The target is a LuxR C-terminal-related transcriptional regulator from Desulfovibrionaceae, or possibly one domain of it. The site is largely helical, with adjoining loops and a short stretch of strand, and it mixes hydrophobic and charged side chains. The binder is a nanobody of 122 residues, numbered sequentially along the chain, as is the target, rather than by an antibody scheme.

The target sequence is MNKTIKILCTFNYGQNTCKEIKFTPRGIEVFHLILKGKTSTEIAELLNMSKSGVRRHKEKMLLQNNCTSILELVSKYNRFISKN

The starting nanobody is QVQLQESGGGLVQAGGSLRLSCAVSGSISDFLDIDWYRQAPGKQRELVASLYIYGNTDYADSVKGRFTITRDNAKNTVYLQMNSLKPEDTAVYYCHAAKPSISGRSPFRSYWGQGTQVTVSS

The predicted pose of the binder on its target:
Amino acid sequence: MNKTIKILCTFNYGQNTCKEIKFTPRGIEVFHLILKGKTSTEIAELLNMSKSGVRRHKEKMLLQNNCTSILELVSKYNRFISKN
Amino acid sequence: QVQLQESGGGLVQAGGSLRLSCAVSGSISDFLDIDWYRQAPGKQRELVASLYIYGNTDYADSVKGRFTITRDNAKNTVYLQMNSLKPEDTAVYYCHAAKPSISGRSPFRSYWGQGTQVTVSS
């Protein structure tokens, strides 16, 4: 129940759009390494999890953020931080 | 406010050793990673070594086997032991840390130290 970290972005100039990028605590660790350019094998080694565990976290973060690919999620993230 | 303070840089002859320290204001266990970067004059800053949240480490190929990153949680300090130093290791070395953000503006925050100069003479 307190396992999801919500990241909110508020747009100004007449738009009150709140966009969320959602991660579980382990998911944010995985996403951090994705952004550092690590492969799934490297992420598994660095976080002491199985390769299938990494895949499951990737699938979960895609579902949680209505994205179909890691590339789309990274693009969404980059747009999120550039407006802030 | 998190602050990172590097120390331990200096002038050393090739083949020698130095140990850099990065003192962290706050708990080291709150960070996703703590890294050492370096920047030589006229070059881009490059990642040298990383210490990740569960204790695993990662090194640039150019320093693997010569540099070791470690931490002392009681002192909130991360170390970079640099052995078998070469003139091409000459650079300003920066401590960097990343942690989850609770502000809602970004899922991560980065913190940088001021840098410490390492000069390796032949």

All structures and binding effects described here are computed, and none is measured in the laboratory. Each step mutates the working design, the best one so far, and is compared with it.

The first step is D33G in CDR1. The binder's Asp33 packs against and hydrogen-bonds to target His32, and forms a salt bridge with Lys36. When binding is modelled for this variant, the result is a large loss relative to the working design. No reliable pose emerges, probably because glycine has no side chain with which to engage either partner.

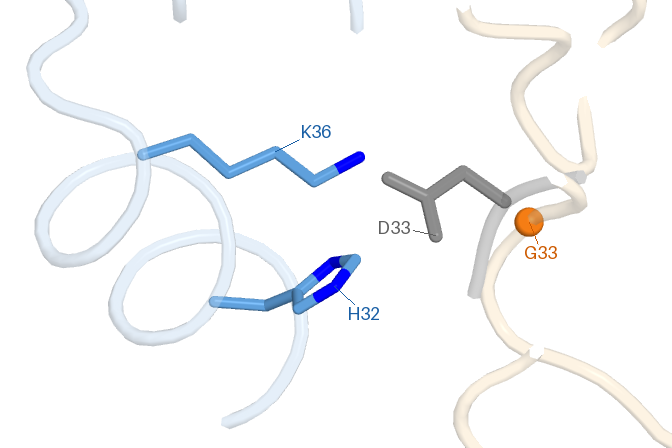
D33G near target His32 and Lys36, with the old side chain in gray, the new residue in orange and the target's residues in blue. The close-ups each come from a single predicted structure, whose polar contacts are dashed; the text counts only contacts that most of the models share.

Next door, L32R replaces a leucine that rests against target Glu29 and His32. As long as this mutation is included, the binder is predicted to fall far below the working design, and it cannot be placed with confidence. Arginine might seem a natural partner for Glu29, but the position appears to need compact nonpolar packing more than an added charge.

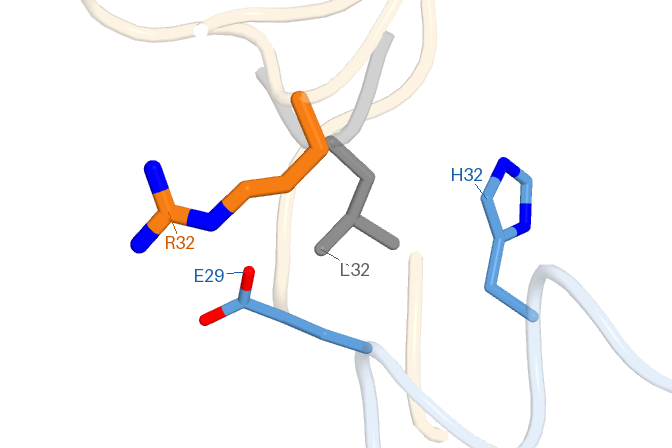
L32R beside target Glu29 and His32.

Y52P+N56I alters CDR2. Binder Tyr52 lies against target Leu33 and Leu46, while Asn56 touches Leu46 and hydrogen-bonds to Asn48 and the backbone of Glu45 and Leu46. With both mutations in place, the binder is expected to underperform the working design badly. Its pose is unresolved. Proline may distort the loop and isoleucine cannot make side-chain hydrogen bonds, so either could be responsible.

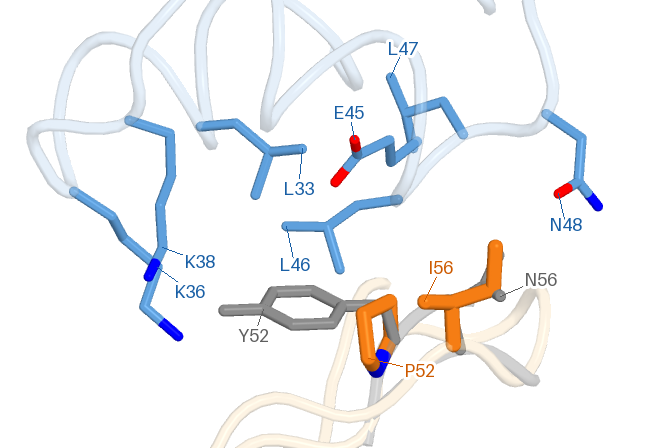
Y52P+N56I laid onto the earlier design's pose, with target Leu33, Glu45, Leu46 and Asn48.

I53T+P107R changes a CDR2 isoleucine that only grazes target Glu29 and Leu47, and a CDR3 proline that sits against Tyr77. The variant's computed binding falls far short of the working design's, with no dependable pose. Placing a charge among hydrophobic target residues at position 107 is a plausible cause, although I53T may also disturb CDR2.

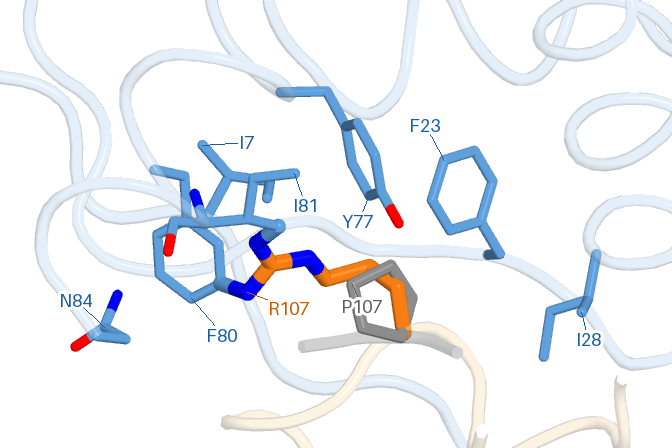
P107R among target Phe23, Ile28, Tyr77 and their neighbours.

Y52I removes the binder's aromatic ring from target Leu33 and Leu46. Versus the working design, this variant is predicted to be about as good a binder, and it is not retained. Ile52 keeps the contact with Leu46 but not Leu33, and nearby Tyr54 loses hold of target Arg26 and Leu47. The remaining hydrophobic packing may suffice here.

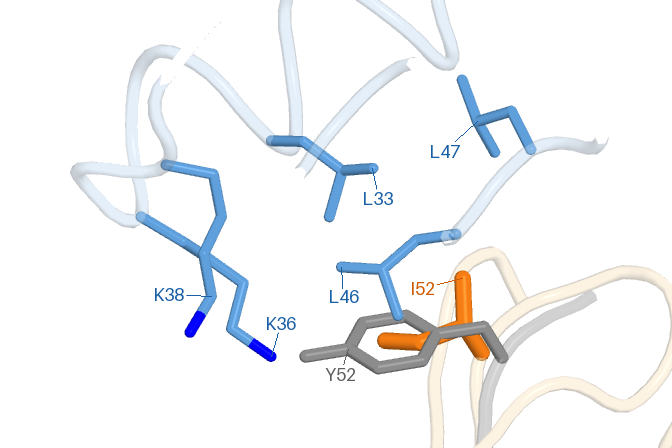
Y52I near target Leu33, Lys36 and Leu46.

Y54L replaces a CDR2 tyrosine that hydrogen-bonds to target Arg26 and Glu29 and packs against Glu29 and Leu47. Modelling its binding shows a severe loss relative to the working design, and no credible complex is found. Leucine is hydrophobic but offers neither a flat ring nor a hydroxyl, a combination that seems well suited to this partly charged surface.

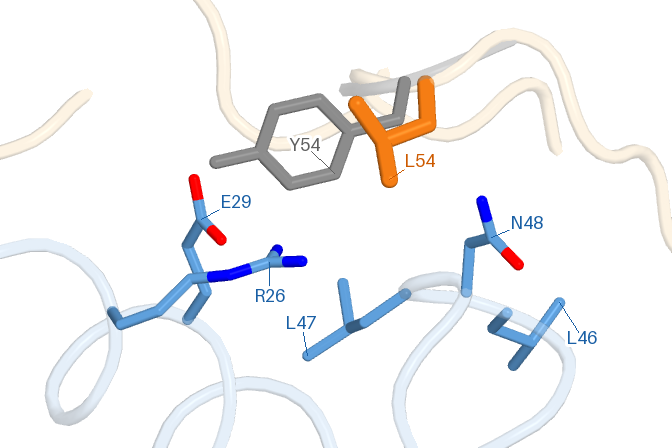
Y54L near target Arg26, Glu29 and Leu47.

N56R+S106Y replaces the asparagine bonded to target Glu45, Leu46 and Asn48, together with a CDR3 serine that brushes Ile7, Tyr77 and Ile81. With this pair included, predicted binding tracks the working design closely. Arg56 preserves the bonds to Asn48 and the Glu45 backbone and lies along Glu45 and Leu46, while Tyr106 reaches Phe80, Ile81 and Asn84. The added packing may merely offset the lost bond to Leu46. The starting sequence remains the working design.

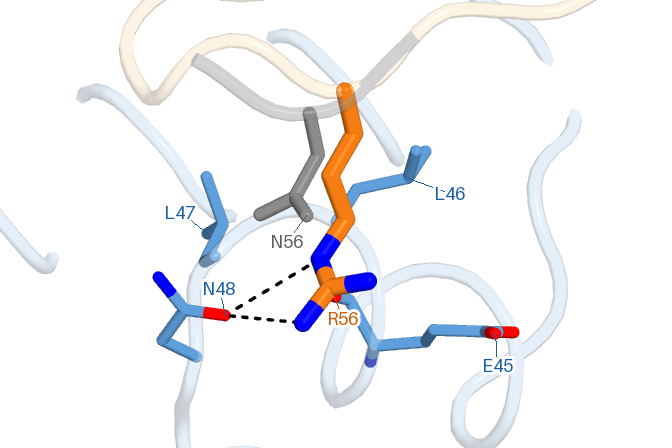
N56R beside target Glu45, Leu46 and Asn48.

A98V+R105Y lies in CDR3, where binder Ala98 hardly reaches target His32 and Arg105 rests on Asn84. With these mutations in place, the binder is predicted to outperform the working design, and both are carried forward. Val98 now packs against His32, Tyr105 keeps the Asn84 contact, and Pro107 gains one with Ile28. Closer packing and the removal of a positive charge facing a lysine-rich target could each help, but their effects cannot be separated.

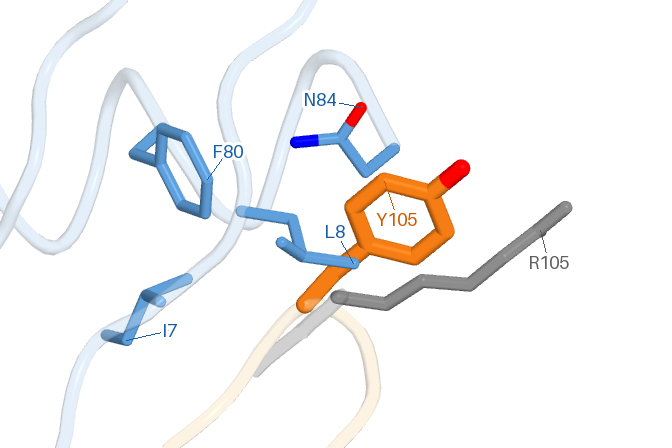
R105Y near target Ile7, Leu8, Phe80 and Asn84.

Y52I is now tested on this background, again replacing the ring that spans target Leu33 and Leu46. The variant's modelled binding is weaker than the working design's. As before, Ile52 touches Leu46 alone. The shorter reach is a possible cost, but the contacts do not explain why it should matter only now. A mutation that looks neutral in one sequence need not be neutral in another.

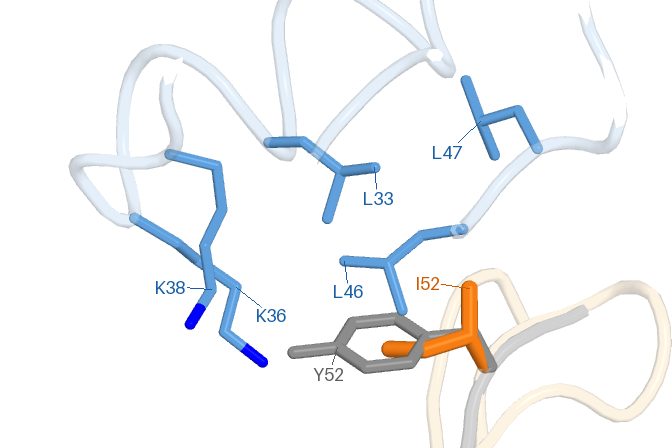
Y52I on the updated design, near target Leu33 and Leu46.

Y54H+D58F changes the tyrosine that engages target Glu29 and Leu47, and a CDR2 aspartate that forms a salt bridge with Lys38. Against the working design, this variant is predicted to be much the weaker binder. His54 keeps the tyrosine's contacts and also bonds to Arg26, whereas Phe58 scarcely meets Lys38, and binder Ser50 loses its hydrogen bond to Lys36. The missing salt bridge is the likelier cause, though it is not tested alone.

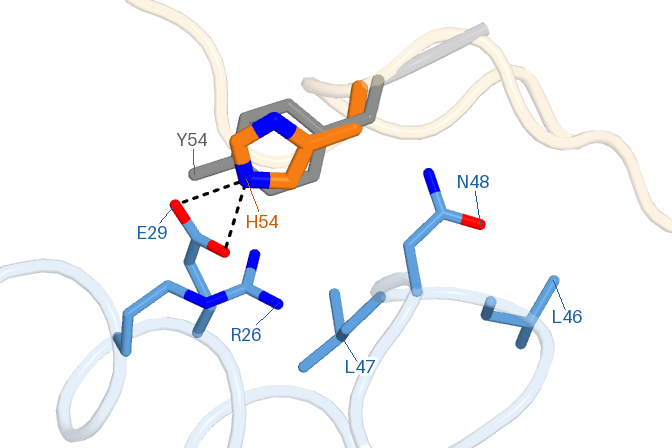
Y54H near target Arg26, Glu29 and Leu47.

Y54K+T57Y exchanges the same tyrosine and a threonine in marginal contact with target Leu46. The computed result for binding is a loss relative to the working design. Lys54 makes only glancing contact with Glu29 despite its opposite charge, and Tyr57 does no more at Leu46 than threonine. Binder Tyr52 gains a hydrogen bond to Lys36, and Asn56 now bonds to Leu46 through its own backbone, but these shifts apparently cannot make up for the ring at position 54.

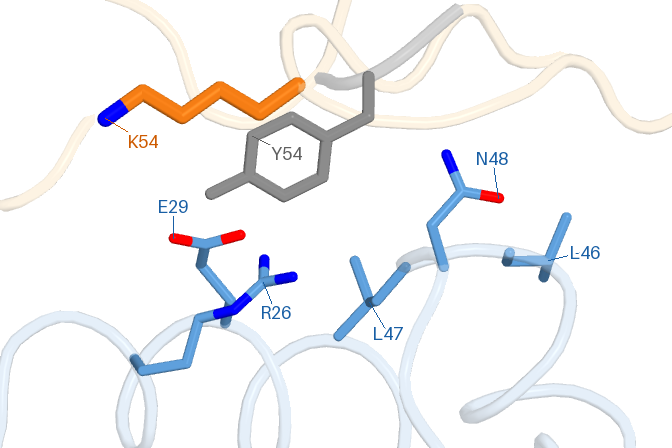
Y54K near target Arg26, Glu29 and Leu47.

G104N adds a side chain to a CDR3 glycine that skims target Ile7 and Leu8. With it included, the binder is expected to stay level with the working design, which is kept. Asn104 makes a backbone-to-backbone hydrogen bond with target Lys6, binder Ser101 and Ser103 bond to Lys3, and Tyr52 bonds to Lys36. Meanwhile, Tyr105, Ser106 and Pro107 lose their contacts with Asn84, Tyr77 and Ile7, respectively. The loop seems to trade one set of interactions for another.

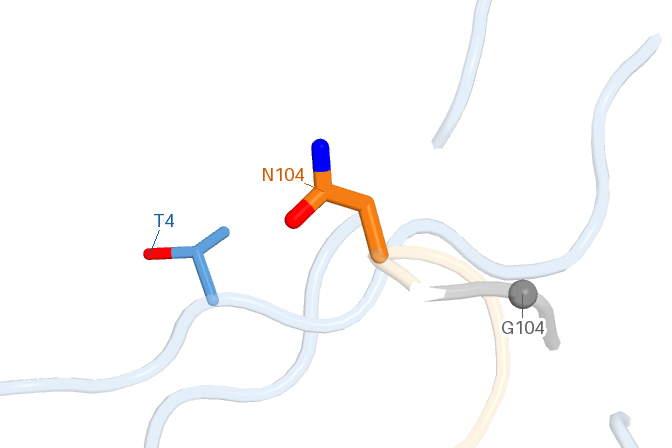
G104N near target Thr4, with the old binder laid onto the new pose.

D58Y+S101Y replaces the aspartate paired with target Lys38 and a CDR3 serine that just reaches Ile5. With both in place, the binder is predicted to perform far worse than the working design. Tyr58 has little contact with Lys38, and Tyr101 finds no steady partner. Both variants with an aromatic residue at position 58 thus fare poorly, which suggests that the negative charge matters, although each carries a second mutation.

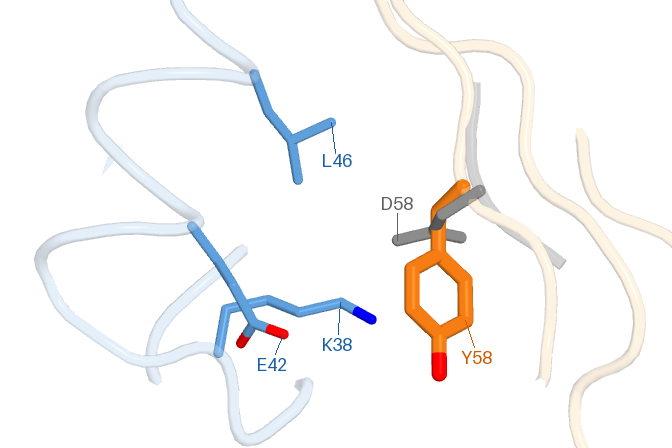
D58Y near target Lys38, Glu42 and Leu46.

P107L changes the proline that, in the working design, sits among target Ile7, Phe23, Ile28 and Tyr77. This variant's predicted binding surpasses the working design's, and the mutation is adopted. Leu107 gives up Ile7, keeps the other partners, reaches Phe31 and makes a backbone hydrogen bond to Tyr77. Elsewhere in the binder, Pro100 settles against Ile28 and Tyr52 bonds to Lys36. Leucine suits this hydrophobic patch, and replacing proline also frees a backbone NH and loosens the loop, which may permit the new bond to Tyr77.

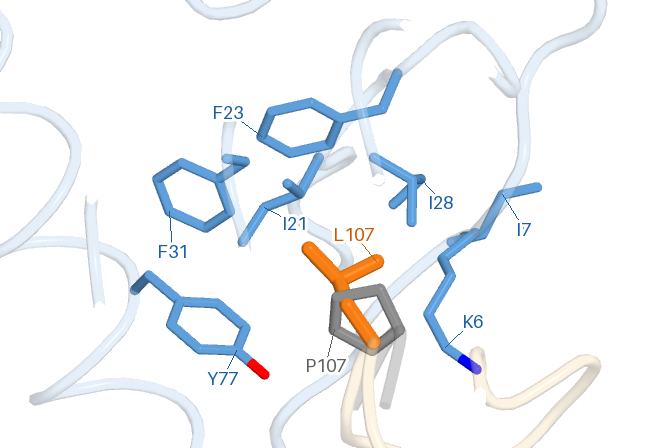
P107L among target Phe23, Ile28, Phe31 and Tyr77.

L107A trims the leucine that contacts target Phe23, Ile28, Phe31 and Tyr77. Versus the working design, the variant is predicted to be an equally good binder, so leucine stays. Ala107 loses Ile28 and Phe31 but still touches Phe23 and Tyr77 and retains the backbone hydrogen bond. The preceding gain therefore probably owes more to the backbone than to leucine's bulk.

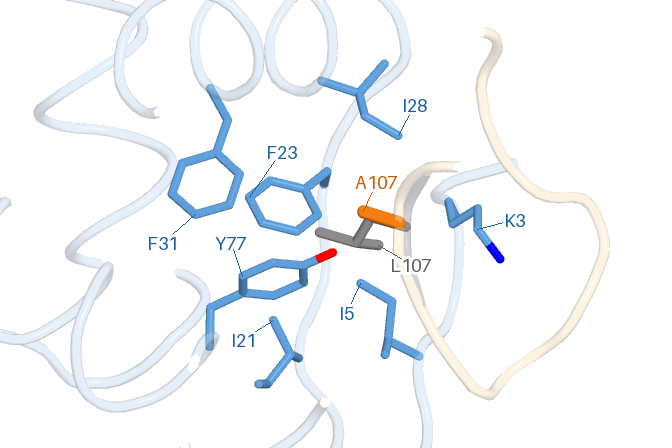
L107A among target Phe23, Ile28, Phe31 and Tyr77.

Y54F+N56R removes the hydroxyl of a tyrosine bonded to target Arg26 and Glu29, and replaces the asparagine bonded to Glu45, Leu46 and Asn48. Modelled binding shows a loss relative to the working design. Phe54 retains only Leu47 and Arg56 only Leu46, with none of those hydrogen bonds, and binder Leu32 slips off Glu29. Since N56R appeared tolerable alongside S106Y, the hydroxyl is a reasonable suspect, but arginine also bonds less well here than it does in that variant.

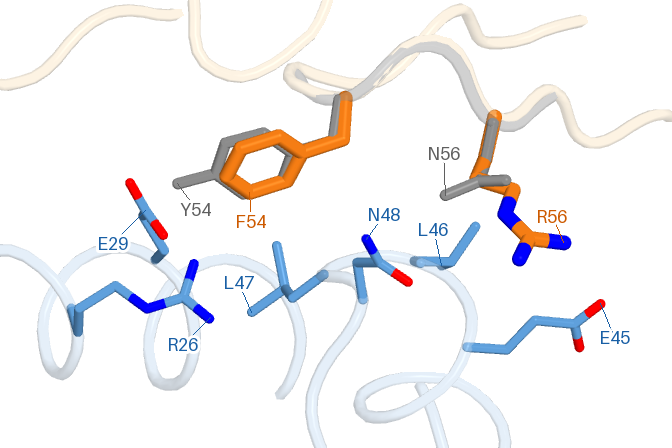
Y54F+N56R near target Arg26, Glu29, Leu46, Leu47 and Asn48.

P100I+Y105F changes CDR3 residues that rest on target Ile28 and Asn84, respectively. With this pair included, the binder is expected to match the working design, and the pair is not kept. Ile100 still contacts Ile28, and Phe105 adds Cys9 to Asn84, while binder Leu32 loses Glu29. Packing is broadly preserved, suggesting that neither the proline ring nor this hydroxyl is essential.

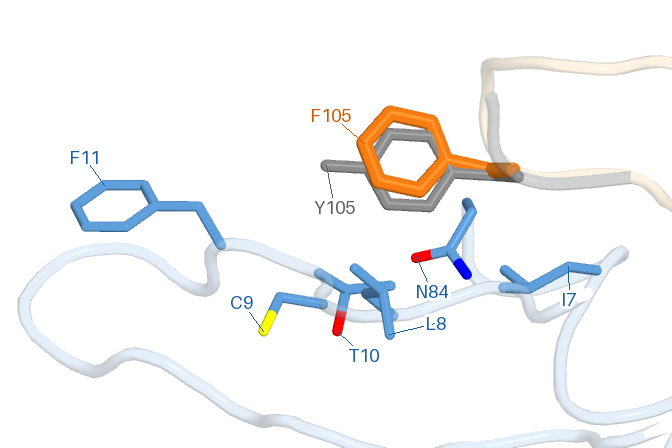
Y105F near target Leu8, Cys9 and Asn84.

The best design overall carries A98V+R105Y+P107L, all in CDR3. It is predicted to bind far better than the starting nanobody, although its modelled interface is only moderately certain.

Its sequence is QVQLQESGGGLVQAGGSLRLSCAVSGSISDFLDIDWYRQAPGKQRELVASLYIYGNTDYADSVKGRFTITRDNAKNTVYLQMNSLKPEDTAVYYCHAVKPSISGYSLFRSYWGQGTQVTVSS

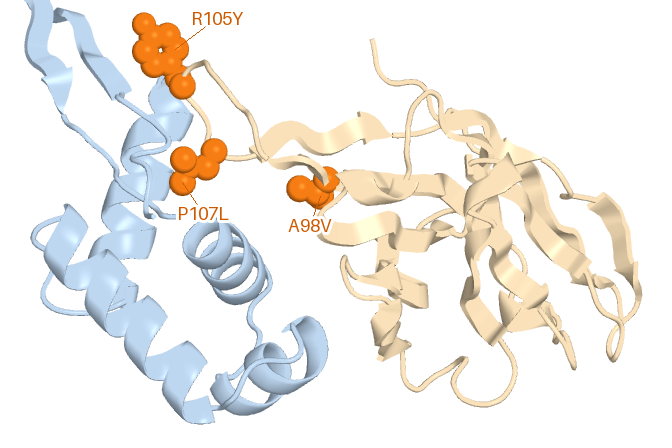
The final complex, with the target in pale blue, the binder in pale orange and the side chains that differ from the start as orange spheres.

For this target, the predictions favor a binder that pairs polar anchors in CDR1 and CDR2 with hydrophobic packing in CDR3. Binder Leu32 and Asp33 should remain against target Glu29, His32 and Lys36, and tyrosines are preferred at position 52, over Leu33 and Leu46, and at position 54, between Arg26, Glu29 and Leu47. Position 56 appears to want a hydrogen-bonding side chain and position 58 an acid facing Lys38, though both inferences rest on paired mutations. Binder Asp35, paired with Lys36, and Phe108, set against Ile28, Phe31, His32, Leu35 and Tyr77, also form part of the interface but are never varied.

In CDR3, the models favor valine at 98 together with an aromatic residue at 105, and leucine or alanine at 107, where the backbone can bond to target Tyr77. They argue against arginine at 32, stripping the side chain from 33 and leucine at 54. Less certainly, they also discourage proline at 52, a ring without hydrogen-bonding capacity or a lysine at 54, aromatic residues at 58 and a positive charge at 107.